The target is the sulfur carrier subunit of molybdopterin synthase, a small protein that delivers sulfur during molybdenum cofactor synthesis. The site is an exposed face of its sheet, together with nearby loops and the C-terminal tail.

The target sequence is: MAVTVRFFAGARAAAGVDTETRDAGTLDELVAQLVAAHGERLERVLTACSFLVDGTQTRDRSSVLQPGAVVDVLPPFAGG

The starting binder, a helical miniprotein of 83 residues, is: SLKAAVKEFNDIIADILEQRKDLSKKQKKKIKKIIKQEIVEILKAKKKGDKKGFKKRLNKLLKKVRKIVKEKLKEIIKVLLLN

Co-folded model of the target and the binder:
């Protein structure tokens, strides 16, 4: 199932690319593939990131990803 | 500090906008201006726990941004400020 991942700010820097596609059926599977492909730097950054699935924040990583889903990886905002 | 938080937010937004290849230079400039105008009072309200003022000012910012770009940037701003 082809899913588009878009990385922003610190996540983009850690991943080394703006976007990529993955074959994942759940957000958990997607995250595991991203860590495997990009290593521990991205893994650390992802612990603080928020995920949008088709524009909606998704916190449940067992969530199913439909074919063609777009996942946005957003950095944290510390806020001072 | 409020000043540090404002700088942090504006820096994140600038980086996100730089990556938006579907947006023109003019659109990016207008969005940055709107955010710079609004973000100080939003973060003030958040810091002092003024939930009503925060929501009101956040919605004002989101309405202005929505007029320029697609819904997705609006949701990004919400996620950044609400989490």

On the target, F8, L52, L74 and the tail's F77 offer hydrophobic surface, bordered by polar residues such as R6, R12 and Q57. The binder meets them mainly with helices 1 and 4. From here on, residues belong to the binder unless marked as the target's. All structures and outcomes here are computed predictions, and none has been measured.

The first step makes E8Y and I12Y in helix 1. Both original residues lie against target F77, and E8 also hydrogen bonds to the backbone of target A78 and G79. The variant comes out behind in the prediction. It has no reliable placement on the target, so I can only suspect that losing the glutamate's hold on the tail contributes.

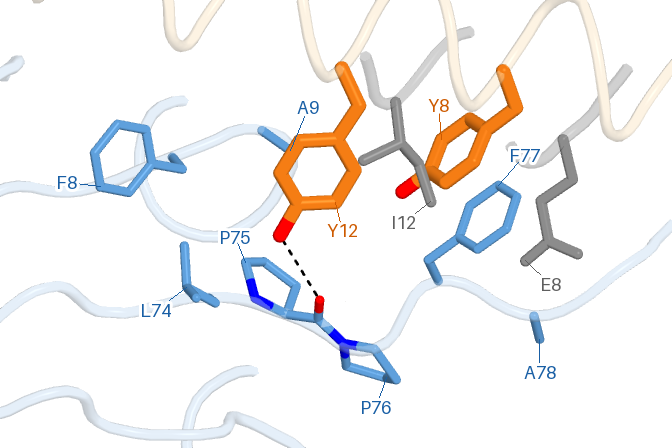
E8Y and I12Y near target F8, L74 and F77, with old side chains gray, new ones orange and target residues blue. The close-ups each come from a single predicted structure, whose polar contacts are dashed; the discussion ignores those that don't recur across predictions.

Next come A5I, I16A and V79F. A5 touches target G79, I16 rests on target F8, and V79, in helix 4, sits among target L52, Q57 and L74. The calculation disfavors the set and leaves the binding position uncertain. Trimming one hydrophobic contact while enlarging the other side chains may spoil the fit, though their effects cannot be separated.

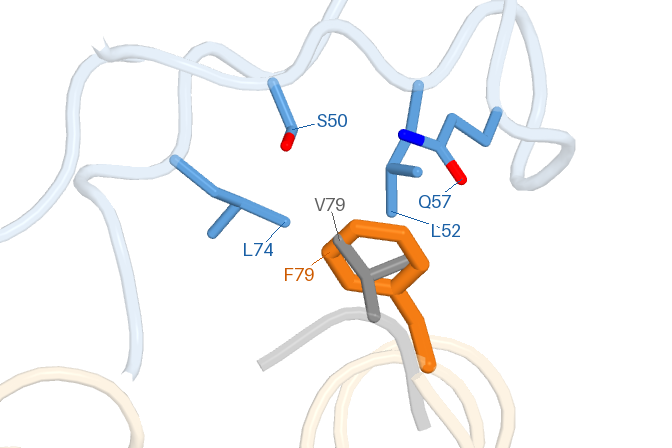
V79F beside target S50, L52, Q57 and L74.

Step three combines I16Y, Q19E and V79H. I16 and Q19 both contact target F8, Q19 also hydrogen bonds to target R12, and V79 lies on the sheet. This variant falls far behind the start in the prediction. There is no trustworthy complex to inspect, but crowding at 16 and 79 is one possibility.

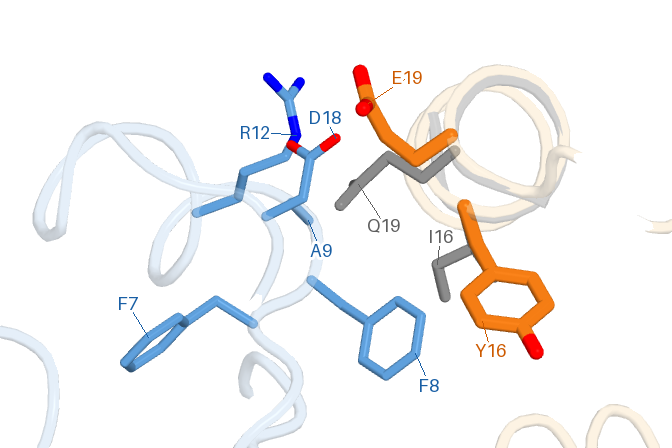
Q19E and I16Y, overlaid on the parent's pose, near target F8, R12 and D18.

Step four makes the single substitution I76Y in helix 4, where isoleucine touches target L74. The modelled interaction gets stronger, and this design becomes the parent, the one on which further substitutions are made. The tyrosine keeps that contact, reaches target L52, and hydrogen bonds to target R6 and D72. It probably suits this boundary because its ring covers hydrophobic surface while its hydroxyl meets the charged rim. The gain comes even though E8 loses its hydrogen bonds to the tail.

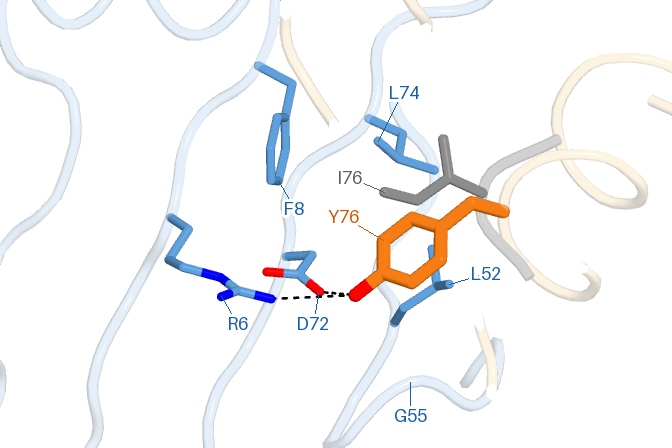
I76Y among target R6, L52, D72 and L74.

E41A then removes a helix 2 carboxylate that has no lasting contact with the target. The prediction is essentially unchanged, and the parent stays. Alanine makes no contact either, as expected for a position outside the interface.

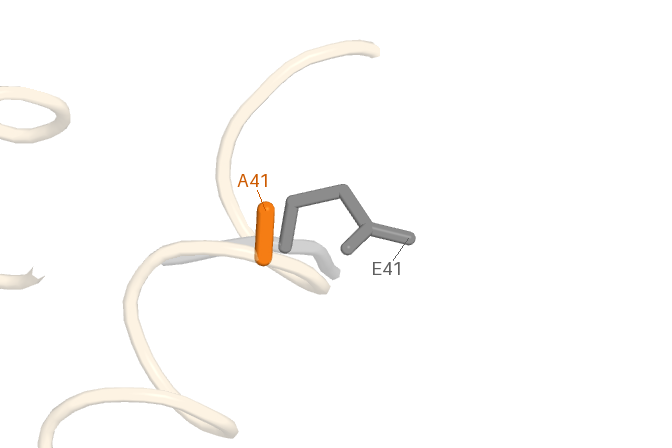
E41A, with no target residue near enough to draw.

Step six pairs I12Y with K72S. In the parent, I12 leans on target F77, while K72 in helix 4 touches target G55 and hydrogen bonds to the backbone of target D54. The pair is favored by the calculation and carried forward. Y12 spreads across target F8, A9 and L74 and hydrogen bonds to the backbone of target P75, S72 only grazes target G55, and E8 regains its bonds to the tail. The contacts point toward the tyrosine, although this step alone cannot apportion the credit.

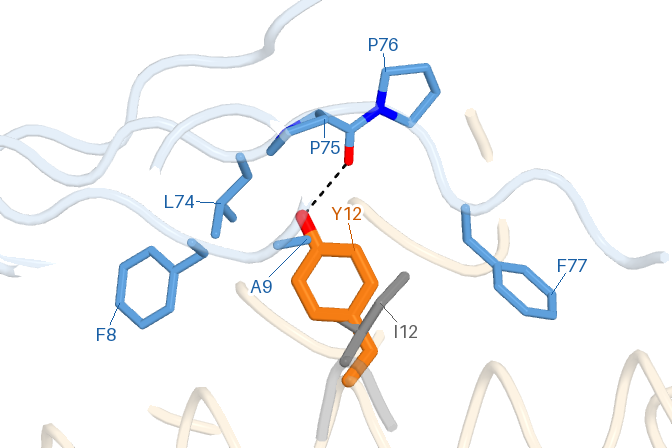
I12Y with target F8, A9, L74, P75 and F77.

F9W, I16D and V79F follow, replacing residues that touch target F77, F8 and Q57, respectively. The modelled interaction gets much weaker, and no dependable arrangement emerges. An aspartate against target F8 would be costly to bury, and the larger rings may not fit, so any of the three could be responsible.

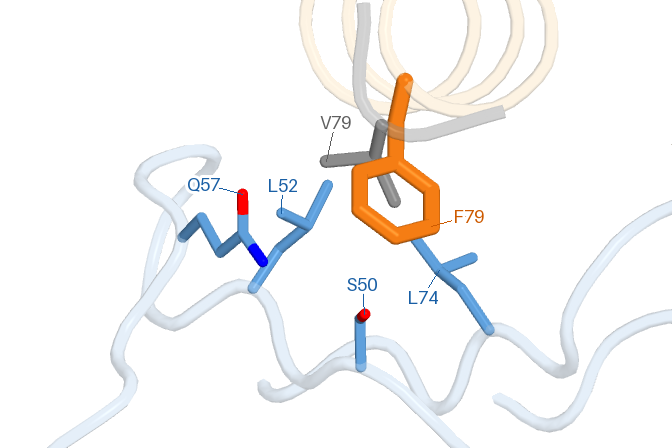
V79F with target S50, L52, Q57 and L74 around it.

Step eight makes Y12I and Y76I, removing the tyrosines that bond to the target's P75 backbone and to its R6 and D72. The double reversion comes out behind in the prediction. I12 merely brushes target A9 and F77, while I76 retains hydrophobic contact with target L52 and L74. Isoleucine seems to lack both the reach and the polar tip that these positions can use.

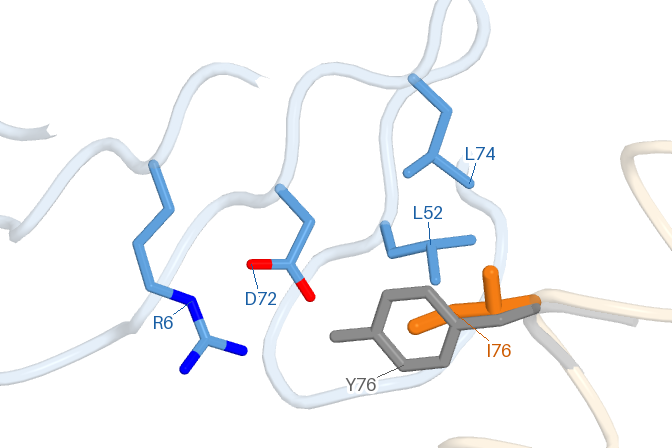
Y76I facing target R6, L52, D72 and L74.

In step nine, F9A and Y12Q replace the helix 1 rings that meet target F77 and the patch around target F8. The calculation strongly disfavors the result and cannot place the binder with confidence. Glutamine can still hydrogen bond, but the combined loss of aromatic surface is probably too great.

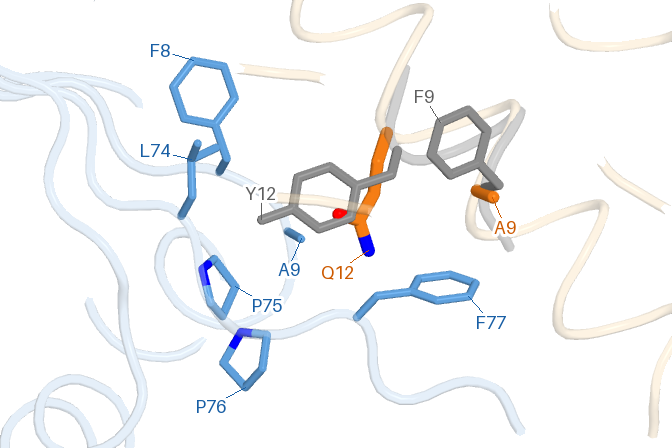
Y12Q and F9A near target F8, L74, P75 and F77.

Step ten brings I16V, at a contact with target F8, and L73M, at a helix 4 position with no persistent target contact. This variant comes out ahead in the prediction and is the new parent. V16 still touches target F8, M73 stays off the target, and L81 loses its contact with target F77. These contacts do not explain the improvement.

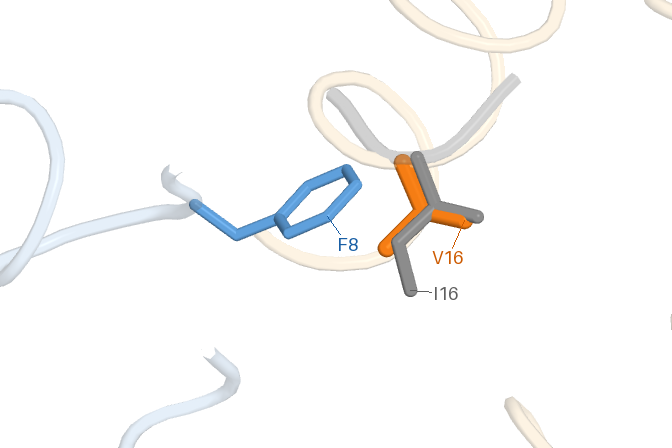
I16V next to target F8.

Y12I is now made alone. In this parent the tyrosine lies against target A9, L74 and P75 and bonds to that proline's backbone. The modelled interaction gets weaker. Isoleucine makes only glancing contacts, and E8 loses its hydrogen bonds to target A78 and G79. This isolates the value of Y12, and suggests that it also helps hold the tail where E8 can reach it.

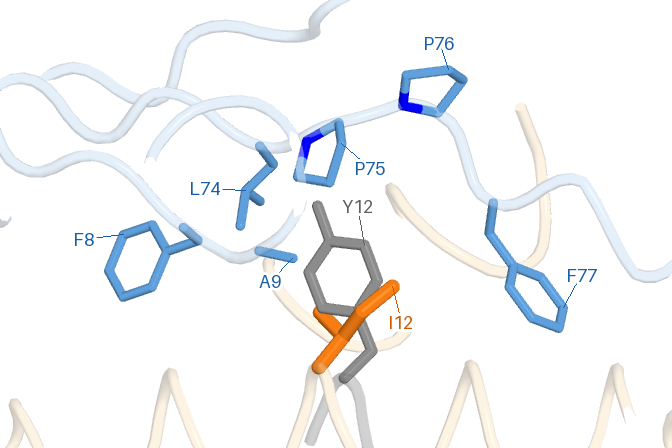
Y12I beside target A9, L74, P75 and F77.

Step twelve makes K47R in helix 2 and R57H in helix 3, where neither original residue steadily engages the target. The variant comes out about level in the prediction and is not kept. R47 reaches the backbone of target G79 and L81 returns to target F77, but E8 loses its own bond to target G79, so the gains and loss may cancel. H57 remains uninvolved.

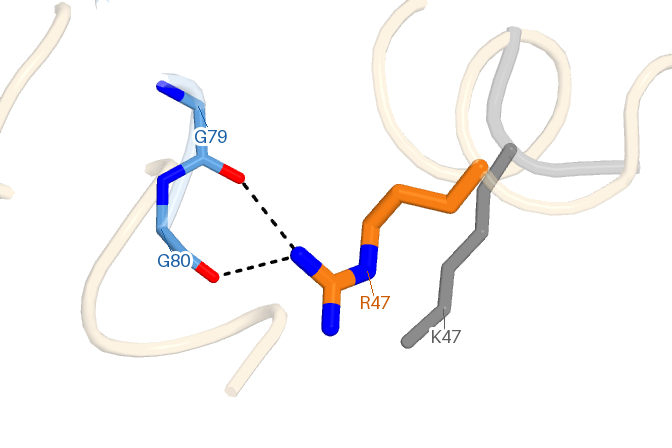
K47R near target G79 and G80.

F9I, the next substitution, puts a branched aliphatic side chain in place of the ring that rests on target F77. It is heavily disfavored by the calculation, with no well-defined complex remaining. Since nothing else changes, hydrophobicity alone appears insufficient here. The shape and reach of phenylalanine probably matter for seating the target's ring.

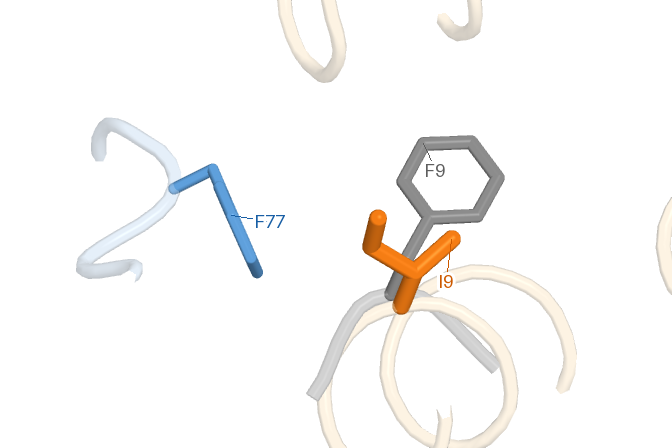
F9I opposite target F77.

Step fourteen combines Q19A, I42V and N59D. Q19 touches target F8 in this parent, whereas I42 in helix 2 and N59 in helix 3 have no regular target partner. The modelled interaction strengthens, and all three are retained. A19 sits against target R6 and F8, with a backbone hydrogen bond to that arginine, and E75 picks up target T56. A small residue may let the end of helix 1 approach more closely, though V42 and D59 could contribute indirectly from outside the interface.

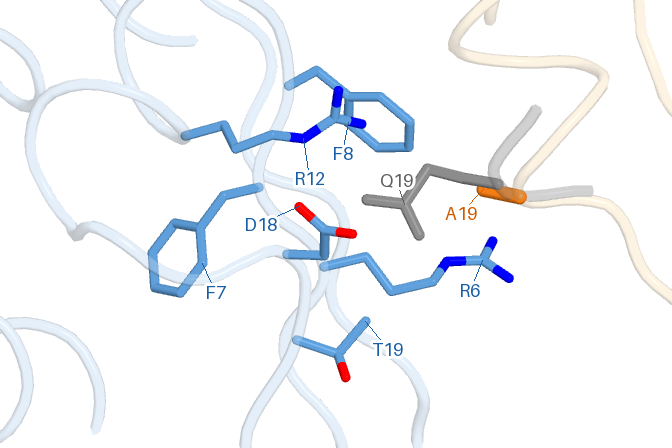
Q19A with target R6, F8 and R12.

Then come F9A and A19V, altering the partner of target F77 and the alanine beside target R6 and F8. The prediction puts this pair far behind the parent, without a credible binding position. Losing the ring could be enough, judging from F9I, so we learn little about whether valine fits at 19.

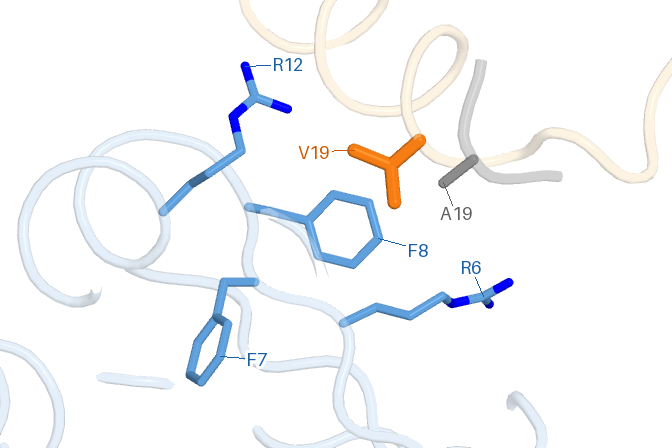
A19V near target R6, F7, F8 and R12.

Step sixteen is E75N in helix 4. The glutamate runs along target G55 and T56 and hydrogen bonds to the backbone of target Q57. The substitution is disfavored by the calculation. Asparagine bonds to the backbone of target G55 instead and gives up the other contacts, plausibly because it is too short to extend along this loop. The lost charge may matter too.

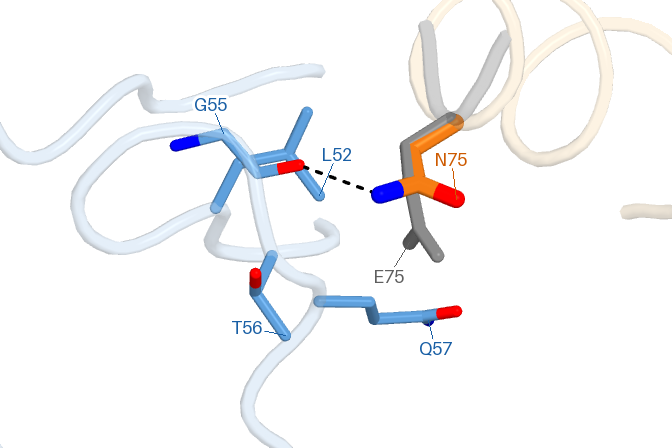
E75N alongside target G55, T56 and Q57.

Step seventeen adds a hydroxyl with F9Y and removes one with Y76F. F9 contacts target F77, and Y76 bonds to target R6 and D72. The modelled interaction becomes far weaker. Y9 still meets target F77, and F76 lies against target F8, L52, D72 and L74, but the hydrogen bonds at 76 are gone and Y12 loses target F8 and L74. Leaving the charged rim without its partner is a likely cost, although the new hydroxyl at 9 may also be unwelcome.

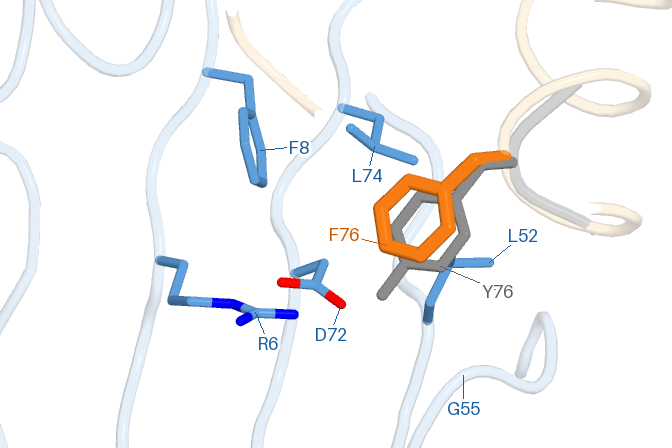
Y76F among target R6, F8, L52, D72 and L74.

The best design is therefore the one from step fourteen, carrying I12Y, I16V, Q19A, I42V, N59D, K72S, L73M and I76Y. It comes out far ahead of the start in the prediction, with a confidently modelled interface.

Its sequence is: SLKAAVKEFNDYIADVLEARKDLSKKQKKKIKKIIKQEIVEVLKAKKKGDKKGFKKRLDKLLKKVRKIVKESMKEYIKVLLLN

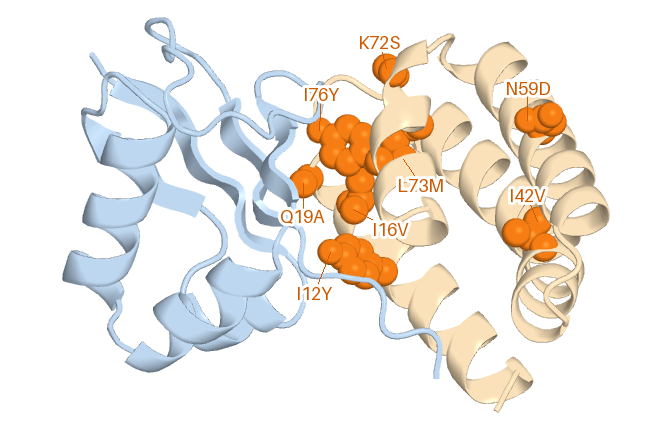
The whole final complex, with the target pale blue, the binder pale orange and side chains that differ from the start as orange spheres.

Against this target, the predictions favor aromatic residues that cover the hydrophobic surface and, where they reach its edge, hydrogen bond there. Tyrosine at 76 links target L52 with target R6 and D72, and tyrosine at 12 covers target F8 and L74 while bonding to the backbone of target P75. Position 9 does best as phenylalanine against target F77, which L43 and L80 also flank. Single substitutions support all three aromatic choices.

Around that core, the favored design uses glutamates to reach target backbone, with E8 at the tail and E75 at target Q57. It keeps compact hydrophobic residues at 16, 19 and 79, although the evidence for these comes only from combined substitutions. The predictions argue against isoleucine at 9, 12 or 76 and against shortening E75 to asparagine. More tentatively, they discourage a ring at 8 or 79, bulk or charge at 16, and loss of the hydroxyl at 76.